Mutational analysis of a nanobody designed against 5-formyltetrahydrofolate cyclo-ligase

The target, 5-formyltetrahydrofolate cyclo-ligase from Monoglobus pectinilyticus, has the sequence: MNKQEQRRTLRKIRDEIPQELRTLKSSDITEKFLKSDKYISAETVMLYISFGSEPDTFDILDRVISDGKKLAVPLCDSVKCEITAFGADSLSQLKSGSYGILEPDSELIESGVLKPVQSSEIDLVVVPGLGFDKYGYRIGYGKGYYDRFLNGFAGDTIGLCFKECLLDKIYRDEFDIKVDTVITDSDIMCG

The binder begins as this nanobody (VHH) of 122 residues: QVQLQESGGGLVQAGGSLRLSCAASGTISSNDSMGWYRQAPGKERELVASILSGIITNYADSVKGRFTISRDNAKNTVYLQMNSLKPEDTAVYYCAVIVGDGSLGVGVTEYWGQGTQVTVSS

Predicted structure:
Amino acid sequence: MNKQEQRRTLRKIRDEIPQELRTLKSSDITEKFLKSDKYISAETVMLYISFGSEPDTFDILDRVISDGKKLAVPLCDSVKCEITAFGADSLSQLKSGSYGILEPDSELIESGVLKPVQSSEIDLVVVPGLGFDKYGYRIGYGKGYYDRFLNGFAGDTIGLCFKECLLDKIYRDEFDIKVDTVITDSDIMCG
Amino acid sequence: QVQLQESGGGLVQAGGSLRLSCAASGTISSNDSMGWYRQAPGKERELVASILSGIITNYADSVKGRFTISRDNAKNTVYLQMNSLKPEDTAVYYCAVIVGDGSLGVGVTEYWGQGTQVTVSS
């Protein structure tokens, strides 16, 4: 099975989990994440804003802010397939961008209210993916955004995944970047 | 495949109210983006309001404070409450659902309804 077929299969598995069950599983993931040493010790957290059938990150977003931590969110350049992290103080600073996906408000970036965050300032990156293995490798969305962003990153990395999307071993390319920890609704795995 | 069915359009006097509904069938997630767009004669289609996860809303400046988007995830239905309607709100209103692989905007598919006419008389 090639990577493209694997992505389609994992996407189908994730979508076929009933919505109410995905909500419960996301709550379990959130609880484990918030109790983790990596989250507790982090001062600056970069967190994706969940879309579609991804593990839900909205409660985590609220908690990063209410815990007095610094939140960074990704802005994607779809032409270069690159990510810039921007600081955010509240969800109201996010706007619906292309295709309804939330991103930092471009007007607030232009005015200087939202500032870029250098990767060296980030303590913890929460990494999205269609699936992970127990060693920390992932099947991403196919454009290499996080592999490029994490290249040379010295902080901690956590992947969030429903247990149905946890694979025994993922086929990897030489340049694929693994995450340090995978949290599922059932387990926490450190690679 | 997602199929969308709008309802609730019609003729209304300026200052009046309408409530649009859009029922989605097929596989969608509570975190897929749902929204309303409109197209007036001779103009390009524009975003009116969108909602993600039932929590994050975005509104066009011209409708802020007058329109409210809401979503019933159990029914896969999105609503647009339109108050204090003005003649410039006259347009065909389209429901849209945006489905994708995840937060990076990859594998995106847009599903559109057939549209419902809203006409605001002065």
């Amino acid at each position: 099975m090639n990577k493209q077929e694997q992505r389609r299969t994992l996407r189908k598995i994730r979508d076929e989990i009933p919505q109410e069950l995905r909500t419960l599983k996301s709550s379990d993931i959130t609880e484990k994440f918030l109790k983790s040493d990596k989250y507790i010790s982090a001062e600056t957290v970069m967190l994706y804003i969940s879309f579609g059938s991804e593990p839900d990150t909205f409660d985590i977003l609220d908690r990063v802010i209410s815990d007095g931590k610094k939140l960074a969110v990704p802005l994607c350049d779809s032409v270069k397939c690159e990510i810039t992290a921007f600081g955010a103080d509240s969800l109201s600073q996010l706007k619906s961008g292309s295709y309804g996906i939330l991103e930092p408000d471009s007007e607030l970036i232009e005015s200087g209210v939202l500032k870029p965050v250098q990767s060296s300032e980030i303590d913890l990156v929460v990494v999205p993916g269609l699936g992970f293995d127990k060693y920390g490798y992932r099947i991403g969305y196919g454009k290499g955004y996080y592999d490029r962003f994490l290249n040379g990153f010295a902080g901690d990395t956590i992947g969030l995944c429903f247990k149905e999307c946890l694979l025994d071993k993922i086929y990897r390319d030489e340049f694929d970047i693994k995450v340090d920890t995978v949290i599922t609704d059932s387990d926490i795995m450190c690679g | 495949q997602v199929q969308l069915q709008e309802s609730g359009g019609g003729l209304v006097q300026a200052g009046g109210s309408l409530r649009l509904s859009c029922a989605a069938s097929g596989t969608i997630s509570s975190n897929d983006s749902m929204g309303w767009y409109r197209q007036a004669p001779g103009k390009e289609r524009e975003l009116v309001a969108s909602i993600l996860s039932g929590i994050i809303t975005n509104y066009a400046d011209s409708v802020k404070g007058r329109f409210t988007i809401s979503r019933d995830n159990a029914k896969n239905t999105v609503y647009l409450q339109m108050n204090s309607l003005k003649p410039e709100d006259t347009a065909v209103y389209y429901c849209a659902v945006i489905v994708g692989d995840g937060s990076l905007g990859v594998g995106v598919t847009e599903y559109w309804g057939q549209g419902t006419q809203v006409t605001v008389s002065s």

The site spans polar and aromatic surfaces. The binder's first complementarity-determining region, CDR1, lies against target Gln19 and the loop around Gly52, while CDR2 covers target Phe51, Phe58 and Leu102. CDR3 meets the target's charged Arg11, Arg14 and Glu54 and its aromatic Tyr99, Tyr141, Tyr145 and Tyr146. Numbering is sequential along each chain and follows no antibody scheme.

All structures here are computed, so every effect on binding is a prediction rather than a measurement. Each trial makes a mutation in the best design so far, called the template, and is compared with it.

Trial 1 introduces S33D in CDR1, which is disfavored by the calculation. Binder Ser33 rests against target Gly100, whereas the aspartate variant cannot be placed reliably. One possible reason is the cost of stripping water from a carboxylate so near the target's backbone.

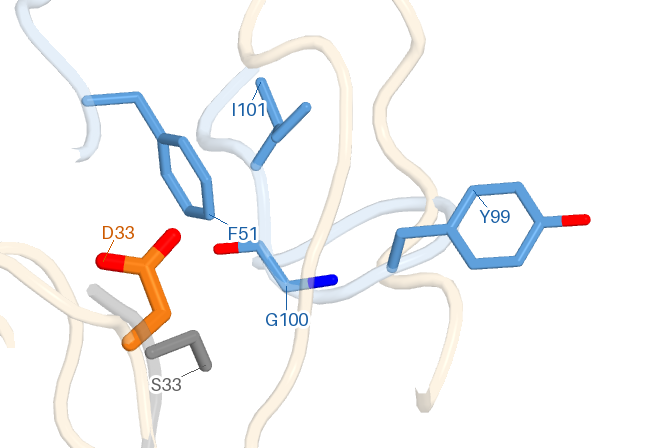
S33D overlaid on the template's pose near target Phe51 and Gly100, with the old side chain gray, the new one orange and target residues blue. Each close-up shows one of several predicted models, with close polar atoms joined by dashes; the discussion ignores those that don't recur across predictions.

Trial 2 puts the opposite charge at the same position with S33R, and it ranks lower. Again no dependable binding mode emerges. Since both charges fare poorly, the space beside target Gly100 probably suits a small, neutral residue, and the binder keeps Ser33.

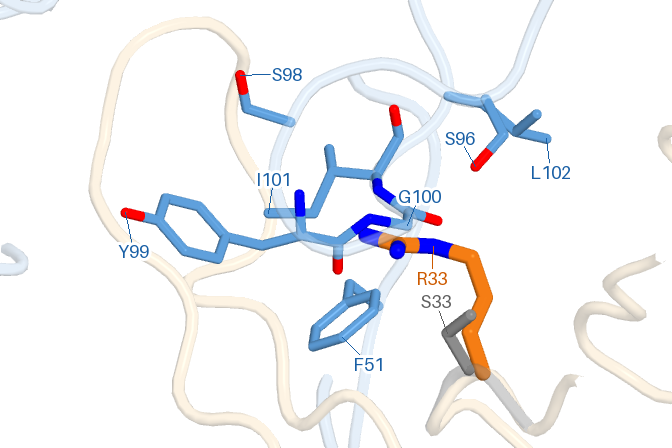
S33R overlaid on the template's pose, beside target Phe51, Tyr99 and Gly100.

For G105S in CDR3, trial 3, the predicted effect is negative. Binder Gly105 only grazes target Ile101, and the variant's placement is uncertain, so contacts do not explain the result. The loop may need a backbone conformation that glycine adopts more easily.

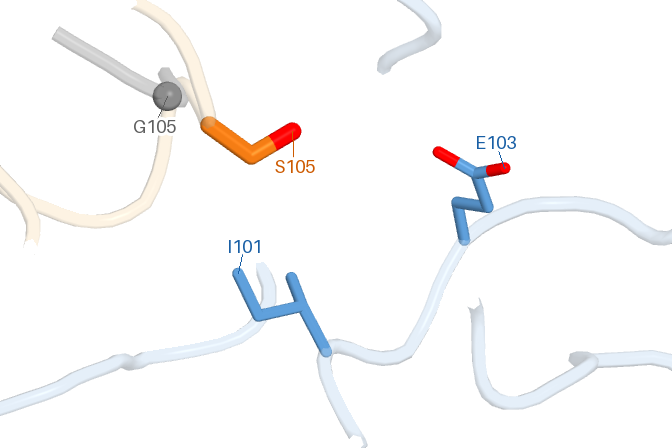
G105S with target Ile101 and Glu103.

Trial 4 makes I55R in CDR2, and the modelled interface improves. Binder Ile55 has no consistent partner, but arginine lies against target Phe58 and forms a salt bridge with target Asp59. Its long aliphatic stem and charged tip appear to suit an aromatic patch with an acidic edge. Although binder Ser33 loses contact with target Gly100, I55R enters the template.

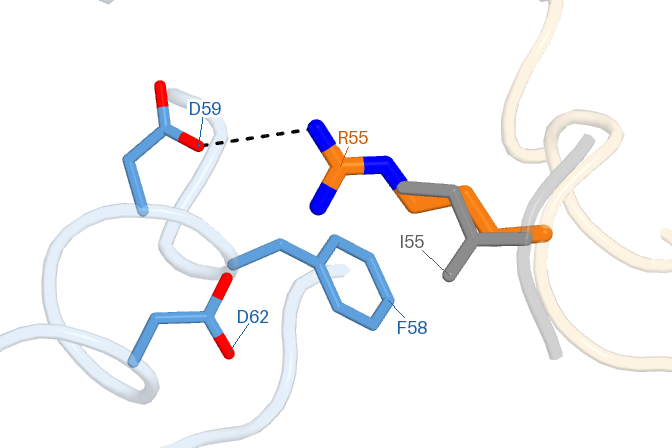
I55R beside target Phe58, Asp59 and Asp62.

In trial 5, the CDR3 mutation G102R brings a large predicted loss. Binder Gly102 lightly brushes target Arg14, Phe51, Glu54, Ile101 and Tyr141, which suggests an enclosed position. The variant has no reliable pose, plausibly because arginine cannot fit there.

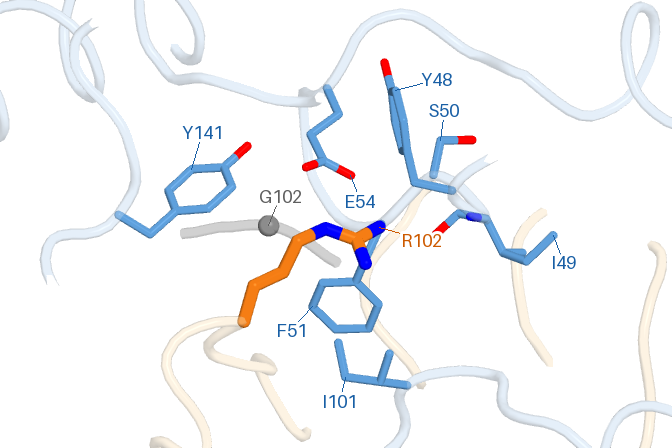
G102R overlaid on the template's pose, among target Phe51, Glu54 and Tyr141.

Trial 6 changes the next residue with S103W, which ranks far lower. Binder Ser103 sits against target Tyr48 and hydrogen bonds to target Glu54 through both backbone and side chain. Tryptophan replaces the hydroxyl with a bulky ring system, and either the lost bond or crowding could explain why no convincing complex results.

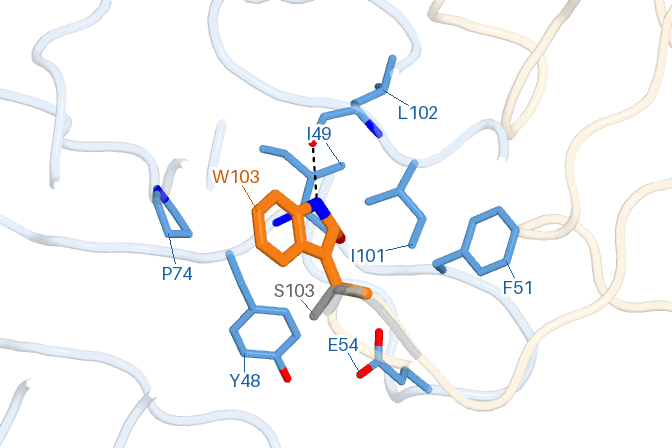
S103W with target Tyr48, Phe51 and Glu54.

G102N, in trial 7, is strongly disfavored by the calculation. Asparagine is neutral and shorter than arginine, yet it too leaves the binder without a well-defined placement. Charge alone is therefore unlikely to account for the sensitivity of this position.

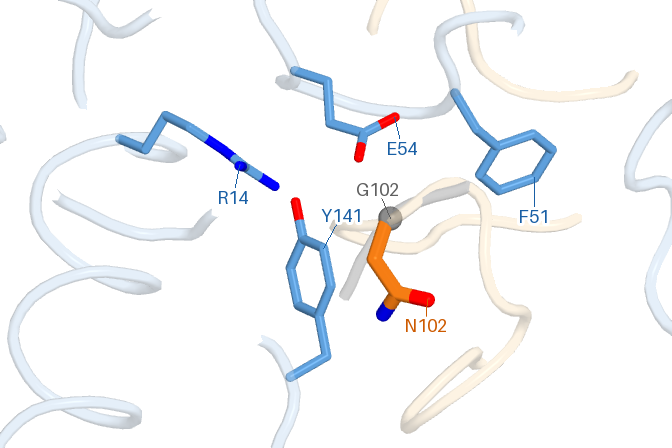
G102N among target Arg14, Phe51, Glu54 and Tyr141.

With G102S in trial 8, the modelled interface deteriorates, though less severely. The serine touches target Tyr141, and binder Asp101 gains a backbone hydrogen bond to that tyrosine and packing against target Arg11. However, binder Leu104 loses its own contact with the tyrosine. Even a small side chain seems to disturb the seating of the loop, and binder Gly102 stays.

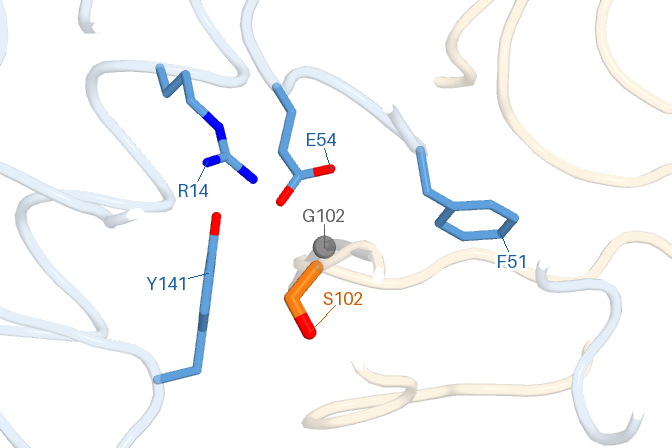
G102S among target Arg14, Phe51, Glu54 and Tyr141.

Trial 9 tests I98M in CDR3 and gives a predicted loss. Binder Ile98 packs against target Tyr99, while methionine only skims that ring and target Phe51. Binder Ser33 regains contact with target Gly100, but this apparently does not make up for replacing a branched side chain with a flexible one.

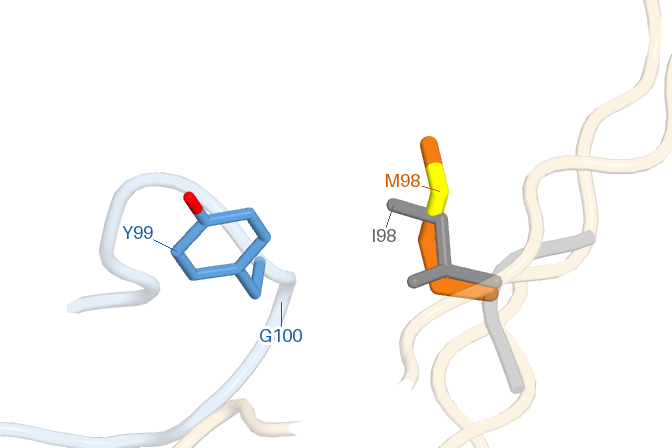
I98M beside target Tyr99 and Gly100.

In trial 10, S29R in CDR1 leaves the ranking essentially unchanged. Arginine still lies against target Gly52 but trades the serine's hydrogen bond to that backbone for a salt bridge with target Asp15. Binder Ser33, Ile56 and Asn58 also gain packing against target Gly100, Phe58 and Lys95, respectively. The changes seem to cancel, and the template retains serine.

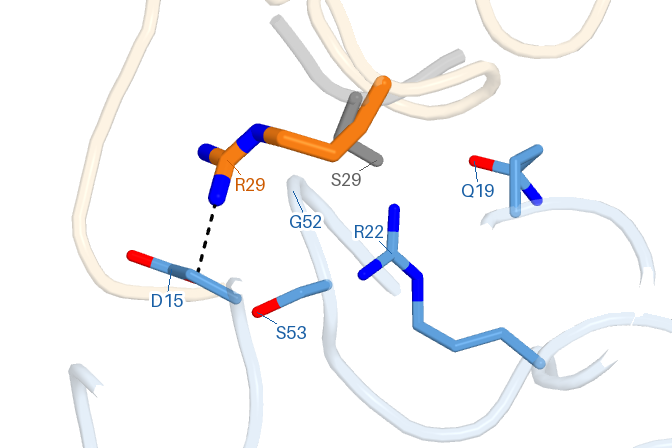
S29R near target Asp15, Arg22 and Gly52.

The predicted effect of S30N in CDR1, trial 11, is positive. Asparagine preserves the packing and backbone hydrogen bond with target Gln19 but lacks the serine's side-chain bond, so its own contacts do not explain the gain. The benefit may lie nearby: binder Ser29 shifts its hydrogen bond from target Gly52 to target Arg22, and binder Ser33 meets target Phe51. S30N is carried forward alongside I55R.

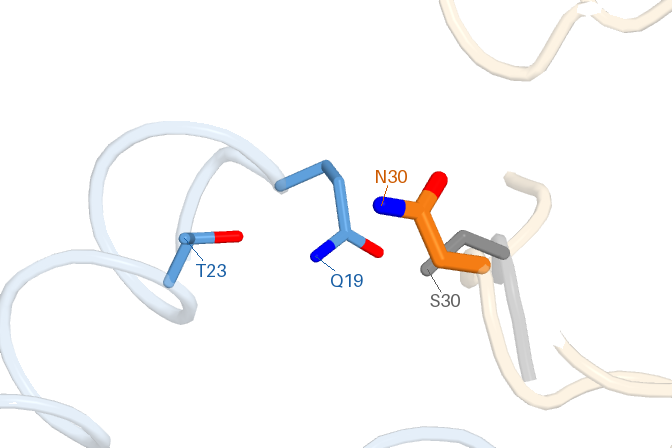
S30N with target Gln19 and Thr23.

Trial 12 places S53R in CDR2, and the variant ranks lower. Like the serine, arginine contacts target Phe58, and it adds a salt bridge to target Asp56. Meanwhile binder Ser29 leaves target Arg22 and bonds to target Gln19 and the Gly52 backbone. This rearrangement may cost more than the ion pair provides.

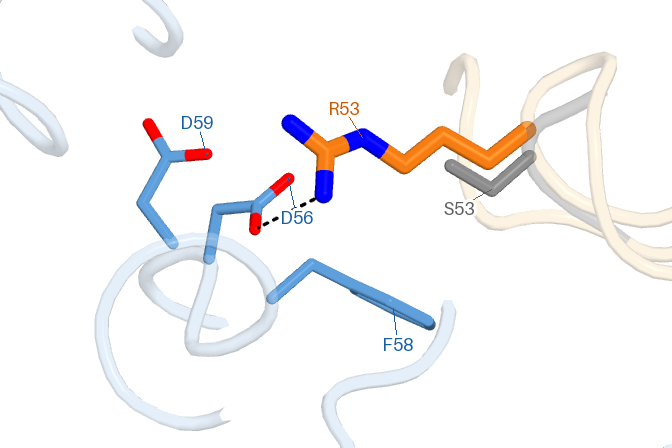
S53R beside target Asp56, Phe58 and Asp59.

Under S29F, in trial 13, the modelled interface deteriorates sharply. Binder Ser29 fits against target Gly52 and hydrogen bonds to target Arg22, whereas the variant has no trustworthy pose. Phenylalanine cannot make that bond, and its rigid, nonpolar ring is probably ill suited to these polar surroundings.

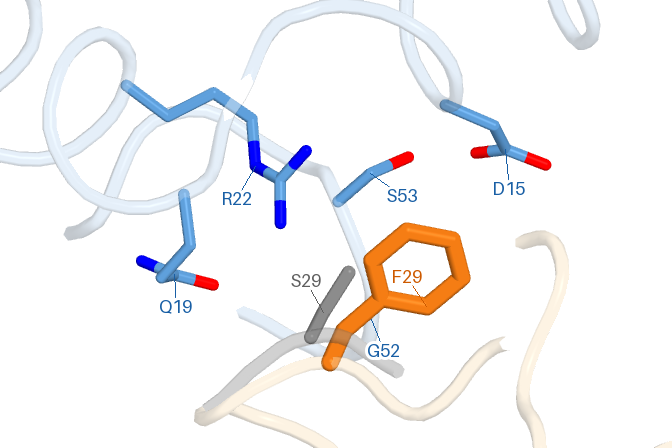
S29F near target Gln19, Arg22 and Gly52.

Trial 14 shortens a CDR3 side chain with V108A, a mutation the calculation disfavors. Both valine and alanine touch target Tyr99, so the pattern of contacts offers no explanation. Alanine presumably buries less of the aromatic surface.

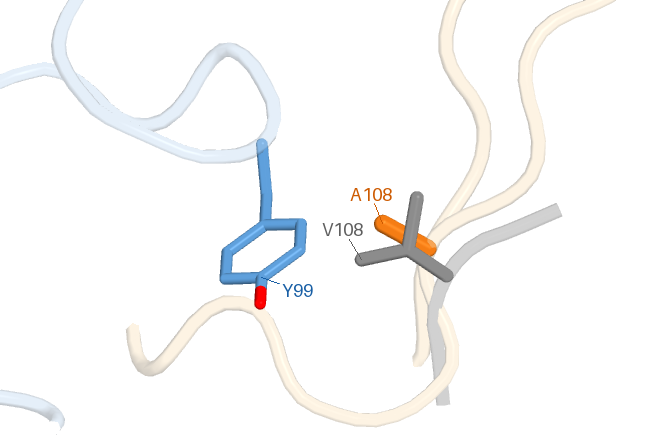
V108A beside target Tyr99.

N58E in CDR2, trial 15, yields a predicted gain. Binder Asn58 makes only glancing contact with target Lys95 and Ser96, but glutamate packs against that serine and hydrogen bonds to its backbone and hydroxyl, both suitable donors for a carboxylate. Elsewhere, binder Ser33 exchanges contact with target Phe51 for a hydrogen bond to the backbone of target Gly100, binder Leu52 meets the same glycine, and binder Arg55 pairs with target Asp56. The new anchor may help seat these residues, and N58E joins the template.

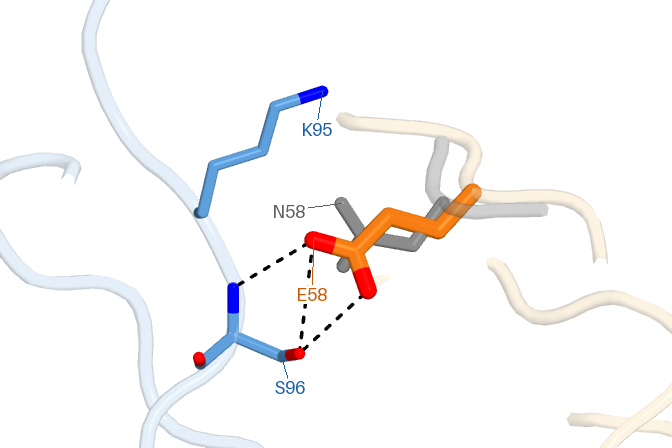
N58E with target Lys95 and Ser96.

Trial 16 repeats S29R on the updated template, and the predicted effect is negative. Arginine forms a salt bridge with target Asp15 and packs against it and target Gly52 and Ser53, but it brings positive charge close to target Arg22, the serine's hydrogen-bond partner. Binder Thr27 loses contact with target Asp15, binder Ser33 loses its bond to target Gly100, and binder Arg55 moves from target Asp56 to Asp59 and Asp62. The contrast with trial 10 suggests that a mutation's cost depends on the network it displaces.

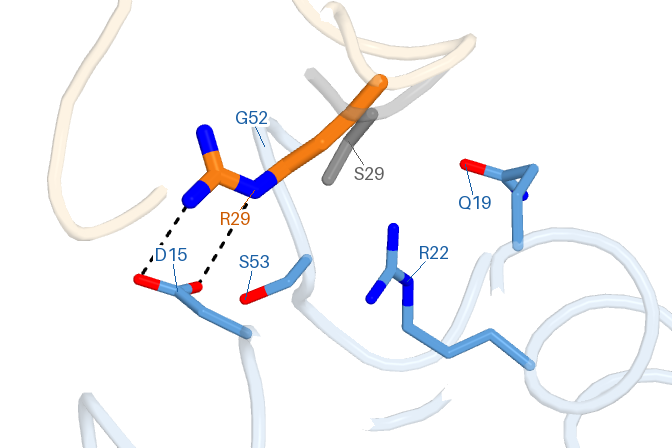
S29R among target Asp15, Arg22, Gly52 and Ser53.

The best design overall combines S30N, I55R and N58E. It ranks far higher than the starting nanobody, although its interface is predicted with only moderate confidence. Its sequence is: QVQLQESGGGLVQAGGSLRLSCAASGTISNNDSMGWYRQAPGKERELVASILSGRITEYADSVKGRFTISRDNAKNTVYLQMNSLKPEDTAVYYCAVIVGDGSLGVGVTEYWGQGTQVTVSS

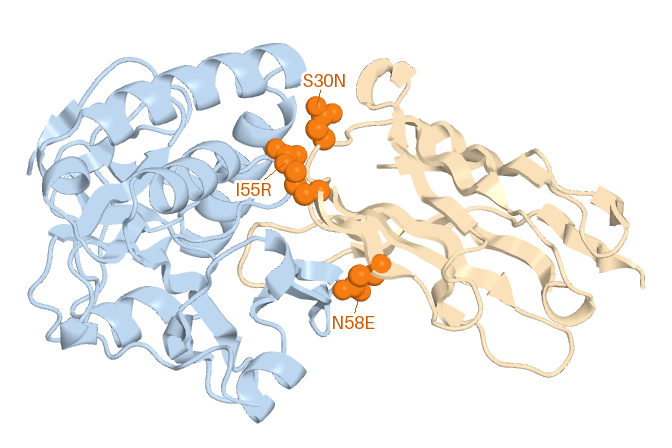
The final complex, with the target pale blue, the binder pale orange and side chains that differ from the start as orange spheres.

Against this target, the predictions favor a closely fitted CDR3. Binder Asp101 pairs with target Arg11, and the small hydroxyl side chain of binder Ser103 bonds to target Glu54. The binder's aliphatic Leu104 and Val106 cover the patch around target Tyr141, and its branched Ile98 and Val108 are preferred to the alternatives tried near target Tyr99. In CDR2, the calculation favors a long basic residue at position 55, over target Phe58 and its neighboring aspartates, and a long hydrogen-bond acceptor at position 58 that reaches target Ser96. In CDR1 it favors compact polar residues, with binder Ser29, Asn30, Asn31 and Ser33 facing target Arg22, Gln19, Asp56 and Gly100, respectively.

The same predictions argue against replacing binder Gly102 or Gly105, placing large aromatics at binder positions 29 or 103, or introducing charge at position 33. They also offer no support for arginine at binder positions 29 or 53, where a new salt bridge comes with the loss of existing hydrogen bonding.